Engineer: The target is the Helicobacter flagellar protein FliL: MLSRGSISKLVEVFLLLGFIHMAIGADDMSSYYNVYKTAKFNYPIEKDIISNLKSATPDDIKSGGFIKFKVTLYFDESKLQAEMSAKEDIIRHIIILAVSGFEASTLQSSSGKKELADFIVANVNAILTAGQVRGVAFGDFVIQS

The starting binder is: QYKFDLNEEQQKQLKKIIRSLYRKLGKPILEQAEYLYKRYKKDGDEEGKKFFKKVIEELKKEQ

Folding the sequences together gives this model.
């Protein structure tokens, strides 16, 4: 169902760190946006992600604006629950660092949010040992510029 | 070092993440990290302060 239209080529490849999302419309399957329907477990990050955004004028860092959003991580290995809890602070900081490199205009679009999500999955997975995140979902996505 | 339960291989992966971000985003990511460090320091958030101090250190090696 999600092979077309509203998702513009997103498939279950969201589950695989983004490489497959690039190929996409033909693969269909579980899309990035449907990971919450197929994953066995999730971990909602307790604290909201709050960060500045990339400024077009480097001398005025505040002109890039700020973002606040919620993140939920999705995965299939039950042991990852404990690892998520133990590493929540570093995971949150990796996400903050990642989002701080995006401009507000990019994050206004669904394709920009998808790029952020893929970037988060890749970077968070690099520090996990008990399993891999298949995808993320965002909530309460607020940009102030 | 910051107090995360990371082994040495995972710390190496964190350094690779930081290096990769710099290659993708350039000097702006260093400026963002410096701003975040100041904000966490002002707010008294020791874990955020330590993390972004380490990020800045690693990013400066890429220059």
């Amino acid at each position: 169902m999600l092979s077309r239209g509203s998702i513009s080529k997103l498939v279950e490849v969201f589950l695989l760190l983004g490489f497959i999302h690039m190929a996409i419309g033909a693969d269909d399957m579980s899309s990035y946006y449907n990971v919450y329907k197929t994953a066995k477990f999730n971990y909602p990050i307790e604290k909201d992600i709050i960060s500045n955004l990339k400024s077009a004028t480097p001398d005025d860092i505040k002109s890039g604006g700020f973002i606040k959003f919620k993140v939920t991580l999705y995965f299939d290995e039950s042991k990852l629950q404990a690892e998520m809890s133990a590493k929540e602070d570093i995971i949150r900081h990796i996400i903050i660092l990642a989002v701080s490199g995006f401009e507000a205009s990019t994050l206004q679009s669904s394709s920009g949010k998808k790029e952020l999500a893929d970037f988060i999955v890749a970077n968070v997975n690099a520090i996990l040992t008990a399993g891999q995140v298949r995808g993320v979902a965002f909530g309460d996505f607020v940009i102030q510029s | 070092q910051y107090k995360f339960d990371l082994n040495e291989e995972q710390q190496k992966q964190l350094k690779k993440i930081i290096r990769s971000l710099y290659r993708k985003l350039g000097k702006p990511i260093l400026e963002q990290a410096e701003y975040l460090y100041k904000r966490y320091k002002k707010d008294g958030d020791e874990e955020g302060k330590k993390f972004f101090k380490k990020v800045i250190e690693e990013l400066k090696k890429e220059q």

Analyst: All structures and outcomes here come from computation, not experiment.

Engineer: The binder's Leu14 grazes the target's Ile90 and Ile127. Is binding gained or reduced with L14E?

Analyst: Reduced, by prediction, and no reliable pose emerges. A carboxylate probably suits these hydrophobic neighbours poorly. The start remains the working design.

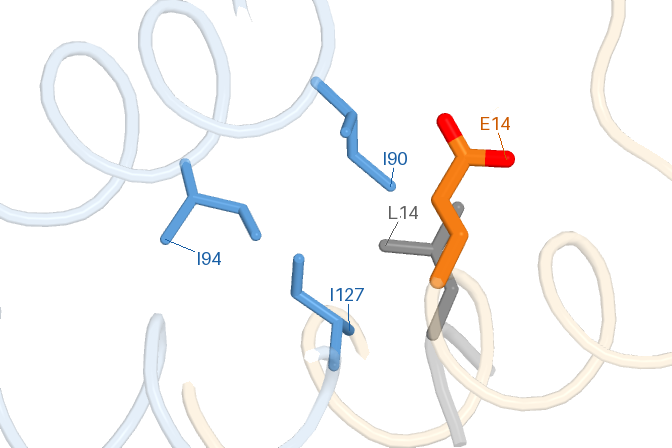
L14E near target Ile90, Ile94 and Ile127, with the old side chain gray, the new one orange and target residues blue. Throughout, dashed lines are the polar contacts of just the one model drawn; the text counts only contacts that most of the models share.

Engineer: Binder Gln10 brushes target Lys87. Would one expect Q10M to bind less well than the working design?

Analyst: No, better binding is predicted, so it is kept. Methionine rests against target Lys87 and Ile90, probably extending the nonpolar contact.

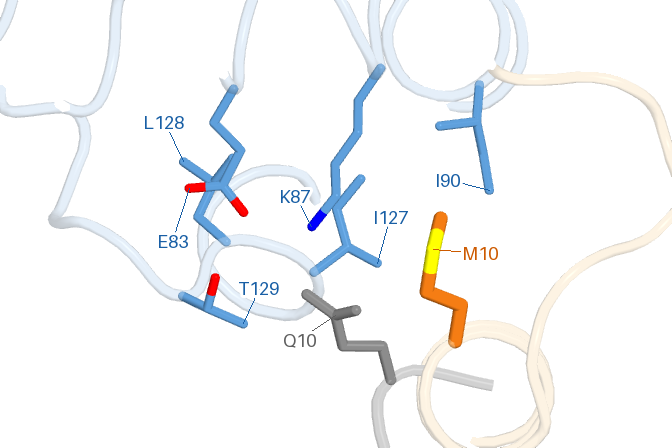
Q10M near target Lys87, Ile90 and Ile127.

Engineer: Binder Ala33 has no lasting contact, and Glu47 skims target His93. Is the variant with A33S and E47D worse at binding?

Analyst: No, it's predicted to be better, and both carry forward. Serine just reaches target Leu97, while aspartate sits near the similarly charged target Asp89. These contacts don't explain the gain, and neither mutation can be credited alone.

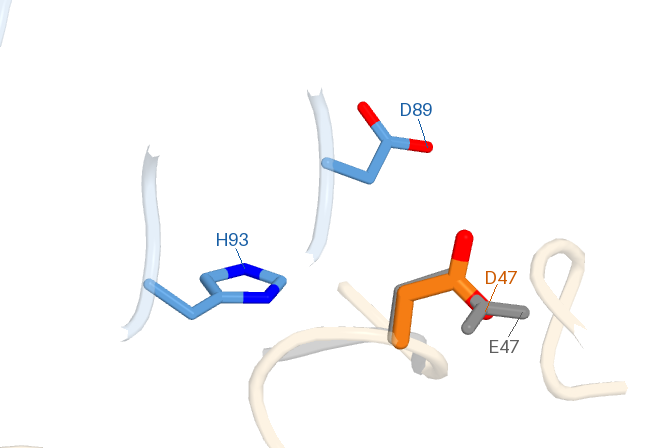
E47D near target Asp89 and His93.

Engineer: Binder Tyr40 lightly contacts target His93 and Ile96. If we swap in Y40R, does the binder hold on any differently?

Analyst: Yes, it loses much of its predicted hold, so tyrosine stays. With no dependable pose, one can only infer that this site prefers an aromatic ring to a charge.

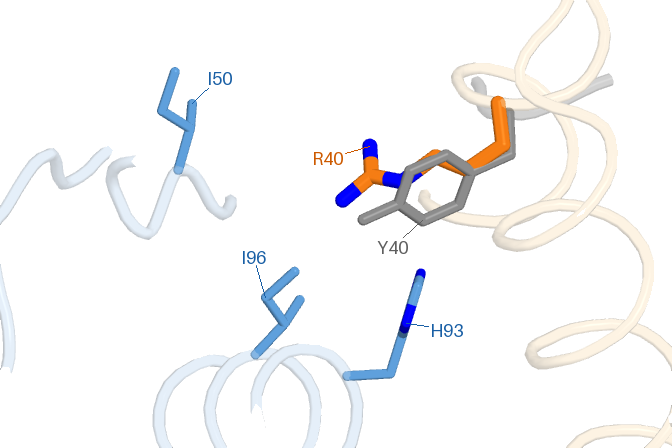
Y40R near target Ile50, His93 and Ile96.

Engineer: Binder Phe52 lies against target Ile96 and Leu97. Is binding gained or reduced with F52Y?

Analyst: Greatly reduced in the prediction. Tyrosine hydrogen-bonds to target His93 and keeps Leu97 but leaves Ile96, while binder Phe51 loses target Ile94. Accommodating the hydroxyl may disturb the packing, despite new contacts along the binder's first helix.

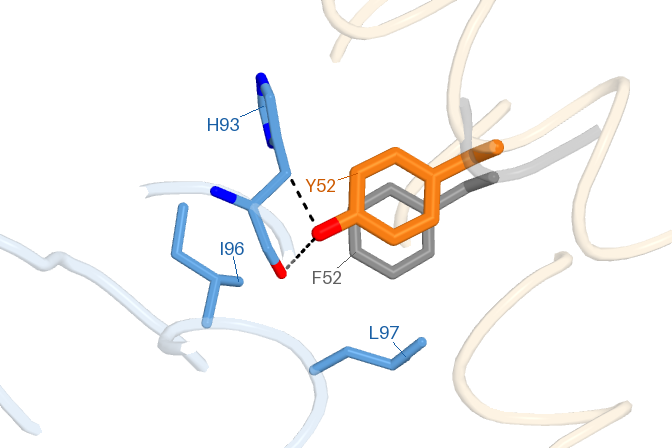
F52Y near target His93, Ile96 and Leu97.

Engineer: Lys3, in the binder's opening loop, grazes target Asp89. Would the K3E variant be expected to bind less well?

Analyst: No, comparable binding is predicted. Glutamate finds no stable partner, suggesting the position contributes little in this pose. Lysine stays.

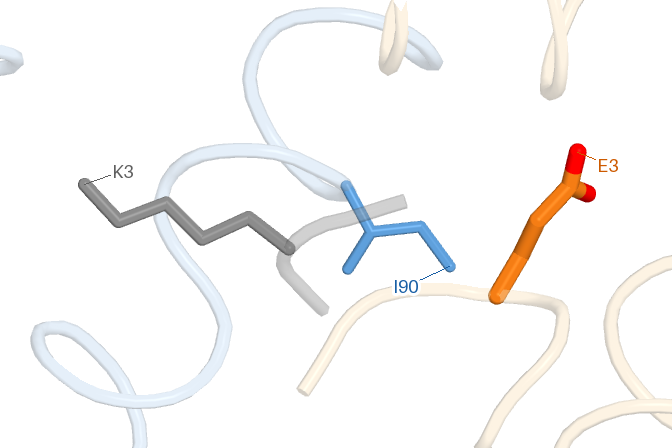
K3E near target Ile90, with the old binder overlaid on the new pose.

Engineer: Binder Leu6 rests on target Ile90. Is the L6I variant worse at binding?

Analyst: Yes, it's computed to be worse. Isoleucine only skims that residue, although binder Met10 gains target Ile127. Branching nearer the backbone probably spoils the fit.

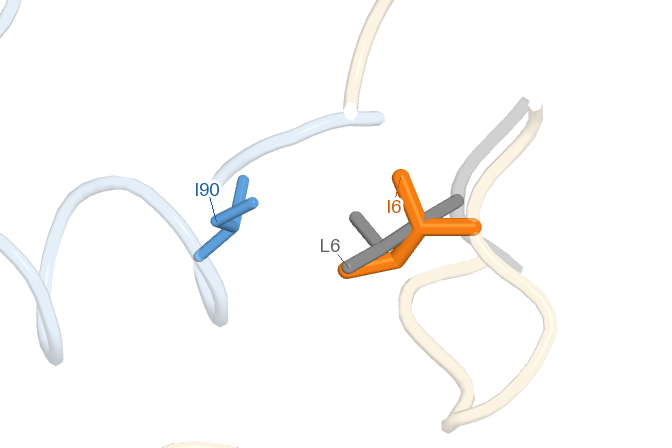
L6I beside target Ile90.

Engineer: In the binder's first helix, Ile17 meets target Asn123 and Ala126, and Leu25 meets target Phe119. Does swapping in I17M and L25M change the hold?

Analyst: Not really; the modelled hold is similar, and neither is kept. Met17 adds target Ile94, and Met25 adds target Gly101 and Phe102. The cost of ordering flexible methionines may offset the extra contact.

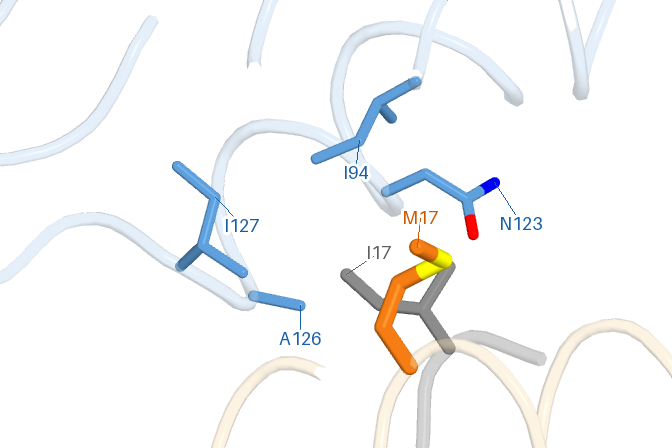
I17M near target Ile94, Asn123 and Ala126.

Engineer: Gln32, in the binder's second helix, hydrogen-bonds to target Asn52 and the backbone of Leu53 and Ser100, and leans on Ile61 and Ser100. Could Q32K boost binding?

Analyst: No, it is expected to reduce binding sharply, and the pose becomes uncertain. An amide both donates and accepts hydrogen bonds, whereas lysine only donates, so the network probably fails.

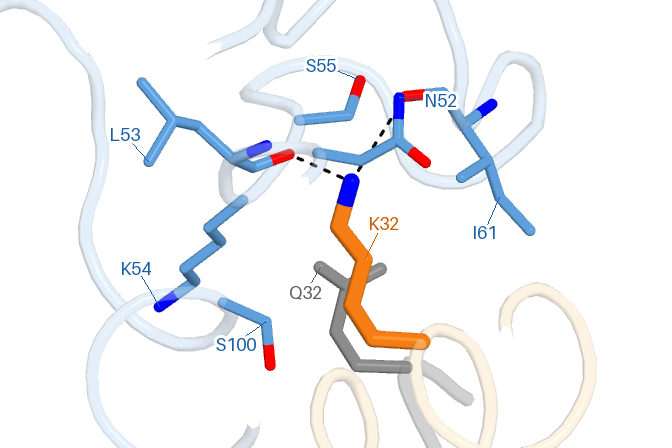
Q32K near target Asn52, Leu53 and Ser100.

Engineer: Binder Gln13 contacts target Ala126, and binder Leu21 contacts target Leu97 and Phe119. Is binding gained or reduced with Q13K plus L21Y?

Analyst: Neither; predicted binding is about level, so the working design stands. Lysine meets target Ile127 instead, while tyrosine adds target Ala98, Asn123 and a hydrogen bond to the Ile94 backbone. Why this brings no gain is unclear.

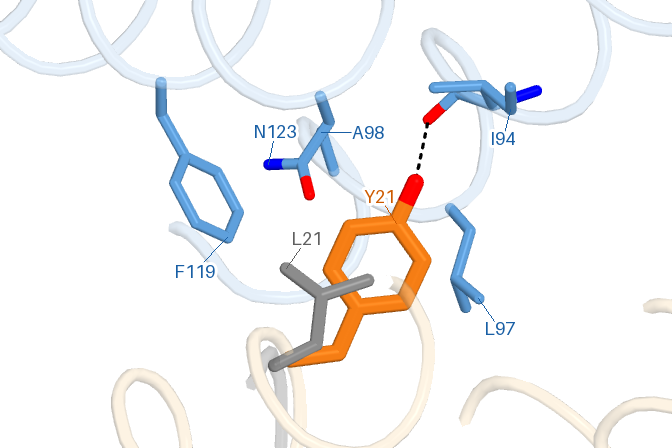
L21Y near target Ile94, Leu97 and Phe119.

Engineer: Binder Ile29 sits against target Leu97. Would one expect I29Q to bind less well?

Analyst: Yes, weaker binding is predicted. Glutamine keeps that contact and hydrogen-bonds to target Ser100 and the Leu97 backbone, but this may not repay stripping water from its amide.

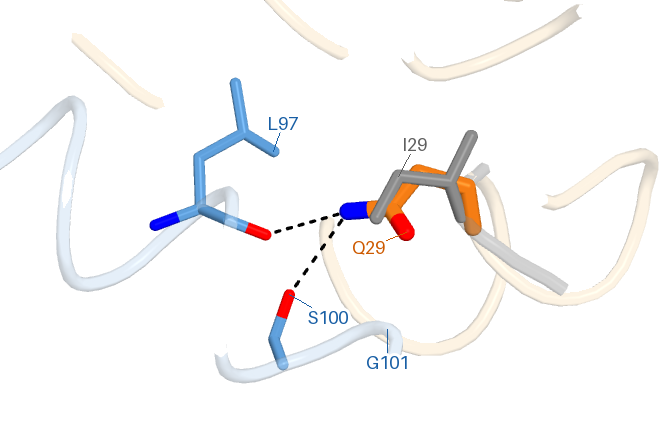
I29Q near target Leu97, Ser100 and Gly101.

Engineer: Phe51, in the binder's third helix, covers target His93, Ile94 and Leu97. Is F51S worse at binding?

Analyst: Yes, far worse by prediction, with no trustworthy placement. Serine is probably too small and polar to cover that patch.

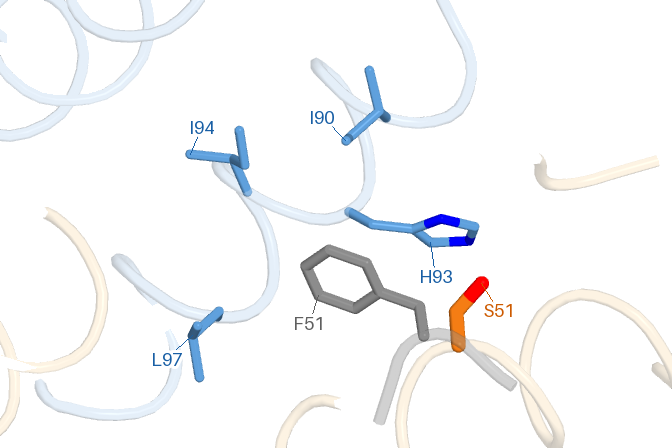
F51S overlaid on the earlier pose, near target His93, Ile94 and Leu97.

Engineer: Binder Gln32 bonds to target Asn52, Leu53 and Ser100, while binder Tyr40 brushes target His93 and Ile96. With Q32L and Y40A swapped in, is the hold any different?

Analyst: Yes, the computed hold falls steeply, and no clear pose forms. Losing the amide, the ring or both could be responsible; this step cannot separate them.

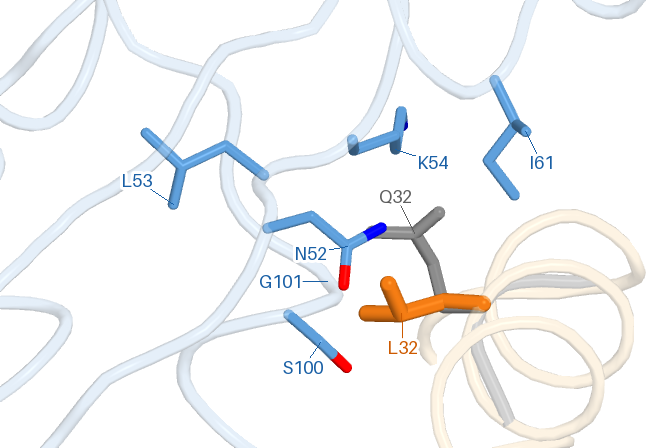
Q32L overlaid on the earlier pose, near target Asn52, Leu53 and Ser100.

Engineer: Could Q32W alone, replacing that same hydrogen-bonding glutamine, boost binding?

Analyst: No, a large reduction is predicted, without a settled pose. The bulky indole presumably cannot reproduce the amide's bonding geometry.

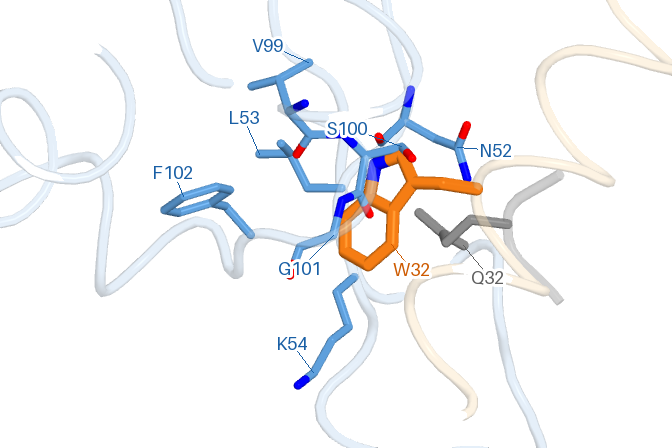
Q32W overlaid on the earlier pose, near target Asn52, Leu53 and Ser100.

Engineer: Back at binder Ile29, against target Leu97, is binding gained or reduced with I29W?

Analyst: Heavily reduced, as modelled. Tryptophan bonds to the target's Leu97 backbone and spreads onto Ala98, Gly101 and Phe119. Taken with glutamine's result, this suggests the site prefers a compact aliphatic side chain.

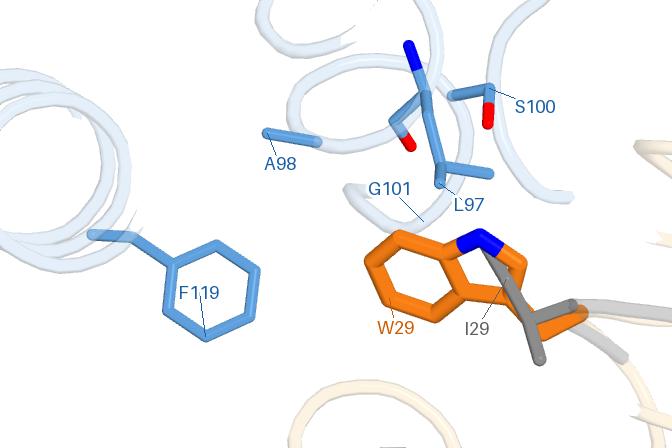
I29W near target Leu97, Ala98, Gly101 and Phe119.

Engineer: Binder Glu31 just reaches target Pro58 and Ile61. Would one expect E31N to bind less well?

Analyst: No, far better binding is predicted, and it joins the working design. Asparagine settles against target Ile61, and the pose shifts. Binder Tyr2 gains target Ile96 and a hydrogen bond to the Ile50 backbone, while binder Ile17 leaves target Asn123 and Ala126. Removing a charge beside nonpolar residues may permit this seating.

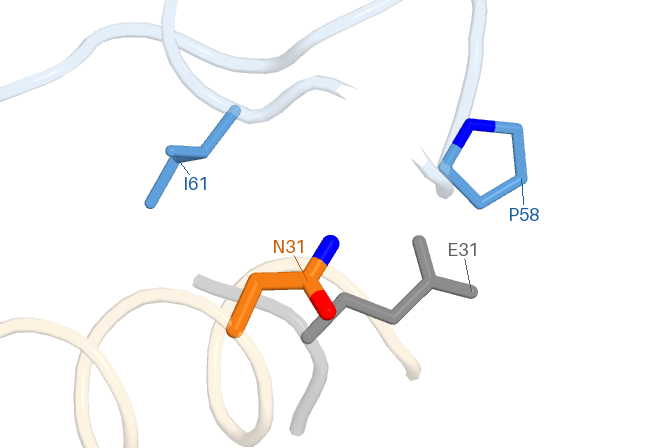
E31N near target Pro58 and Ile61.

Engineer: Binder Lys3 now grazes target Arg92 and His93. Is K3E worse at binding in this setting?

Analyst: Yes, it's predicted to be far worse, though it was neutral earlier. Glutamate lies against target Ile90, the pose shifts, and binder Tyr2 trades target Ile50 and Ile96 for His93. The mutation probably disrupts a loop arrangement that the earlier design lacked.

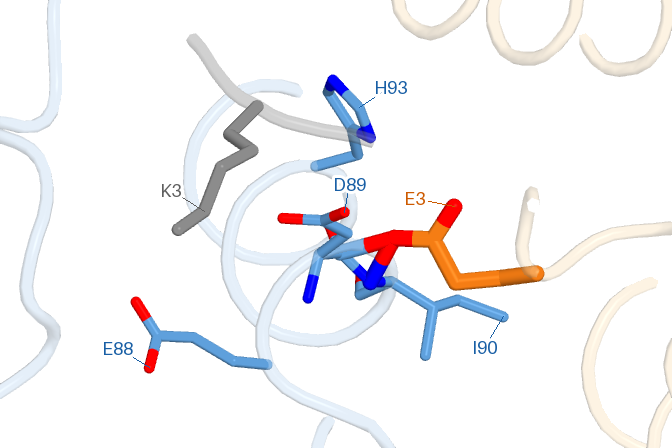
K3E near target Asp89, Ile90 and His93, with the old binder overlaid on the new pose.

Engineer: Binder Lys24 leans on target Phe119, and binder Glu62 has no regular target partner. If we swap in K24S and E62L, does the hold change?

Analyst: Yes, the expected hold is much weaker. Serine still meets target Phe119 and leucine finds no partner, but binder Tyr2 and Gln32 each lose an interaction with target Ile96. The effect may be indirect, and neither mutation can be singled out.

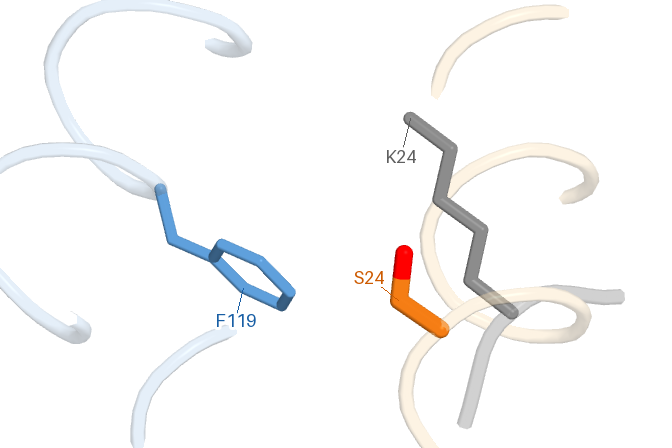
K24S beside target Phe119.

Engineer: Binder Ile18 contacts target Leu97, and binder Gln32 now hydrogen-bonds to target Ser51, Asn52 and the Ile96 backbone. Could I18T with Q32M boost binding?

Analyst: No, predicted binding drops greatly, leaving the pose unresolved. Losing the amide fits the other results at position 32, though the smaller, more polar threonine may contribute.

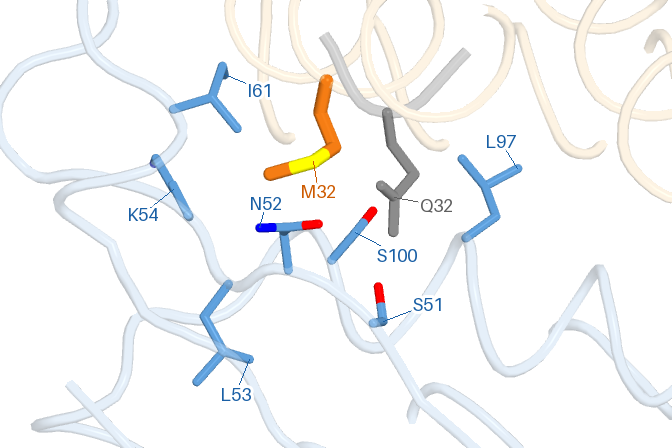
Q32M near target Ser51, Asn52, Leu97 and Ser100.

Engineer: Which design comes out best overall?

Analyst: The one carrying Q10M, E31N, A33S and E47D, predicted to bind far better than the start: QYKFDLNEEMQKQLKKIIRSLYRKLGKPILNQSEYLYKRYKKDGDEDGKKFFKKVIEELKKEQ

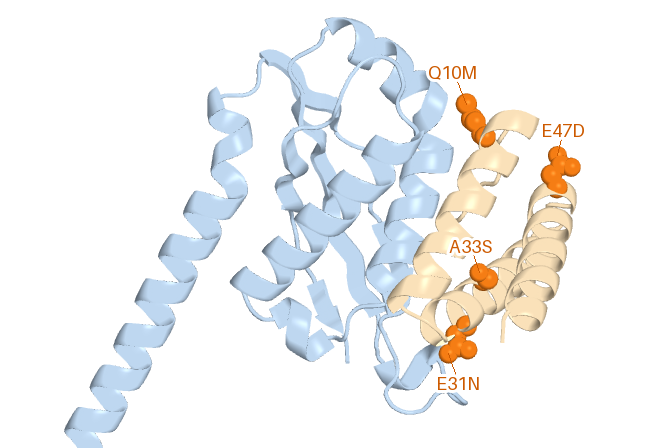
The final complex, with the target pale blue, the binder pale orange and side chains that differ from the start as orange spheres.

Engineer: What does this target want from a binder?

Analyst: The predictions favor nonpolar cover for the target's Ile90, Ile94, Leu97, Phe119 and Ile127, supplied by binder Leu6, Leu14, Ile17, Ile18, Leu21 and a compact Ile29, with Met10 reaching target Lys87. They also favor the binder's aromatic Tyr40 and Phe52 by target His93. Binder Phe51 matters in the earlier pose, although it is not among the final contacts.

On the polar side, they favor binder Gln32 bonding to the target's Ser51 and Asn52 strand, a neutral Asn31 against target Ile61, and Lys3 retained beside Tyr2 in the binder's loop. They disfavor charge at binder positions 14 and 40, a hydroxyl at 52, bulk or polarity at 29, and every tried replacement of Gln32. Extra contacts alone do not ensure better predicted binding, and a mutation tolerated in one pose can be costly in another.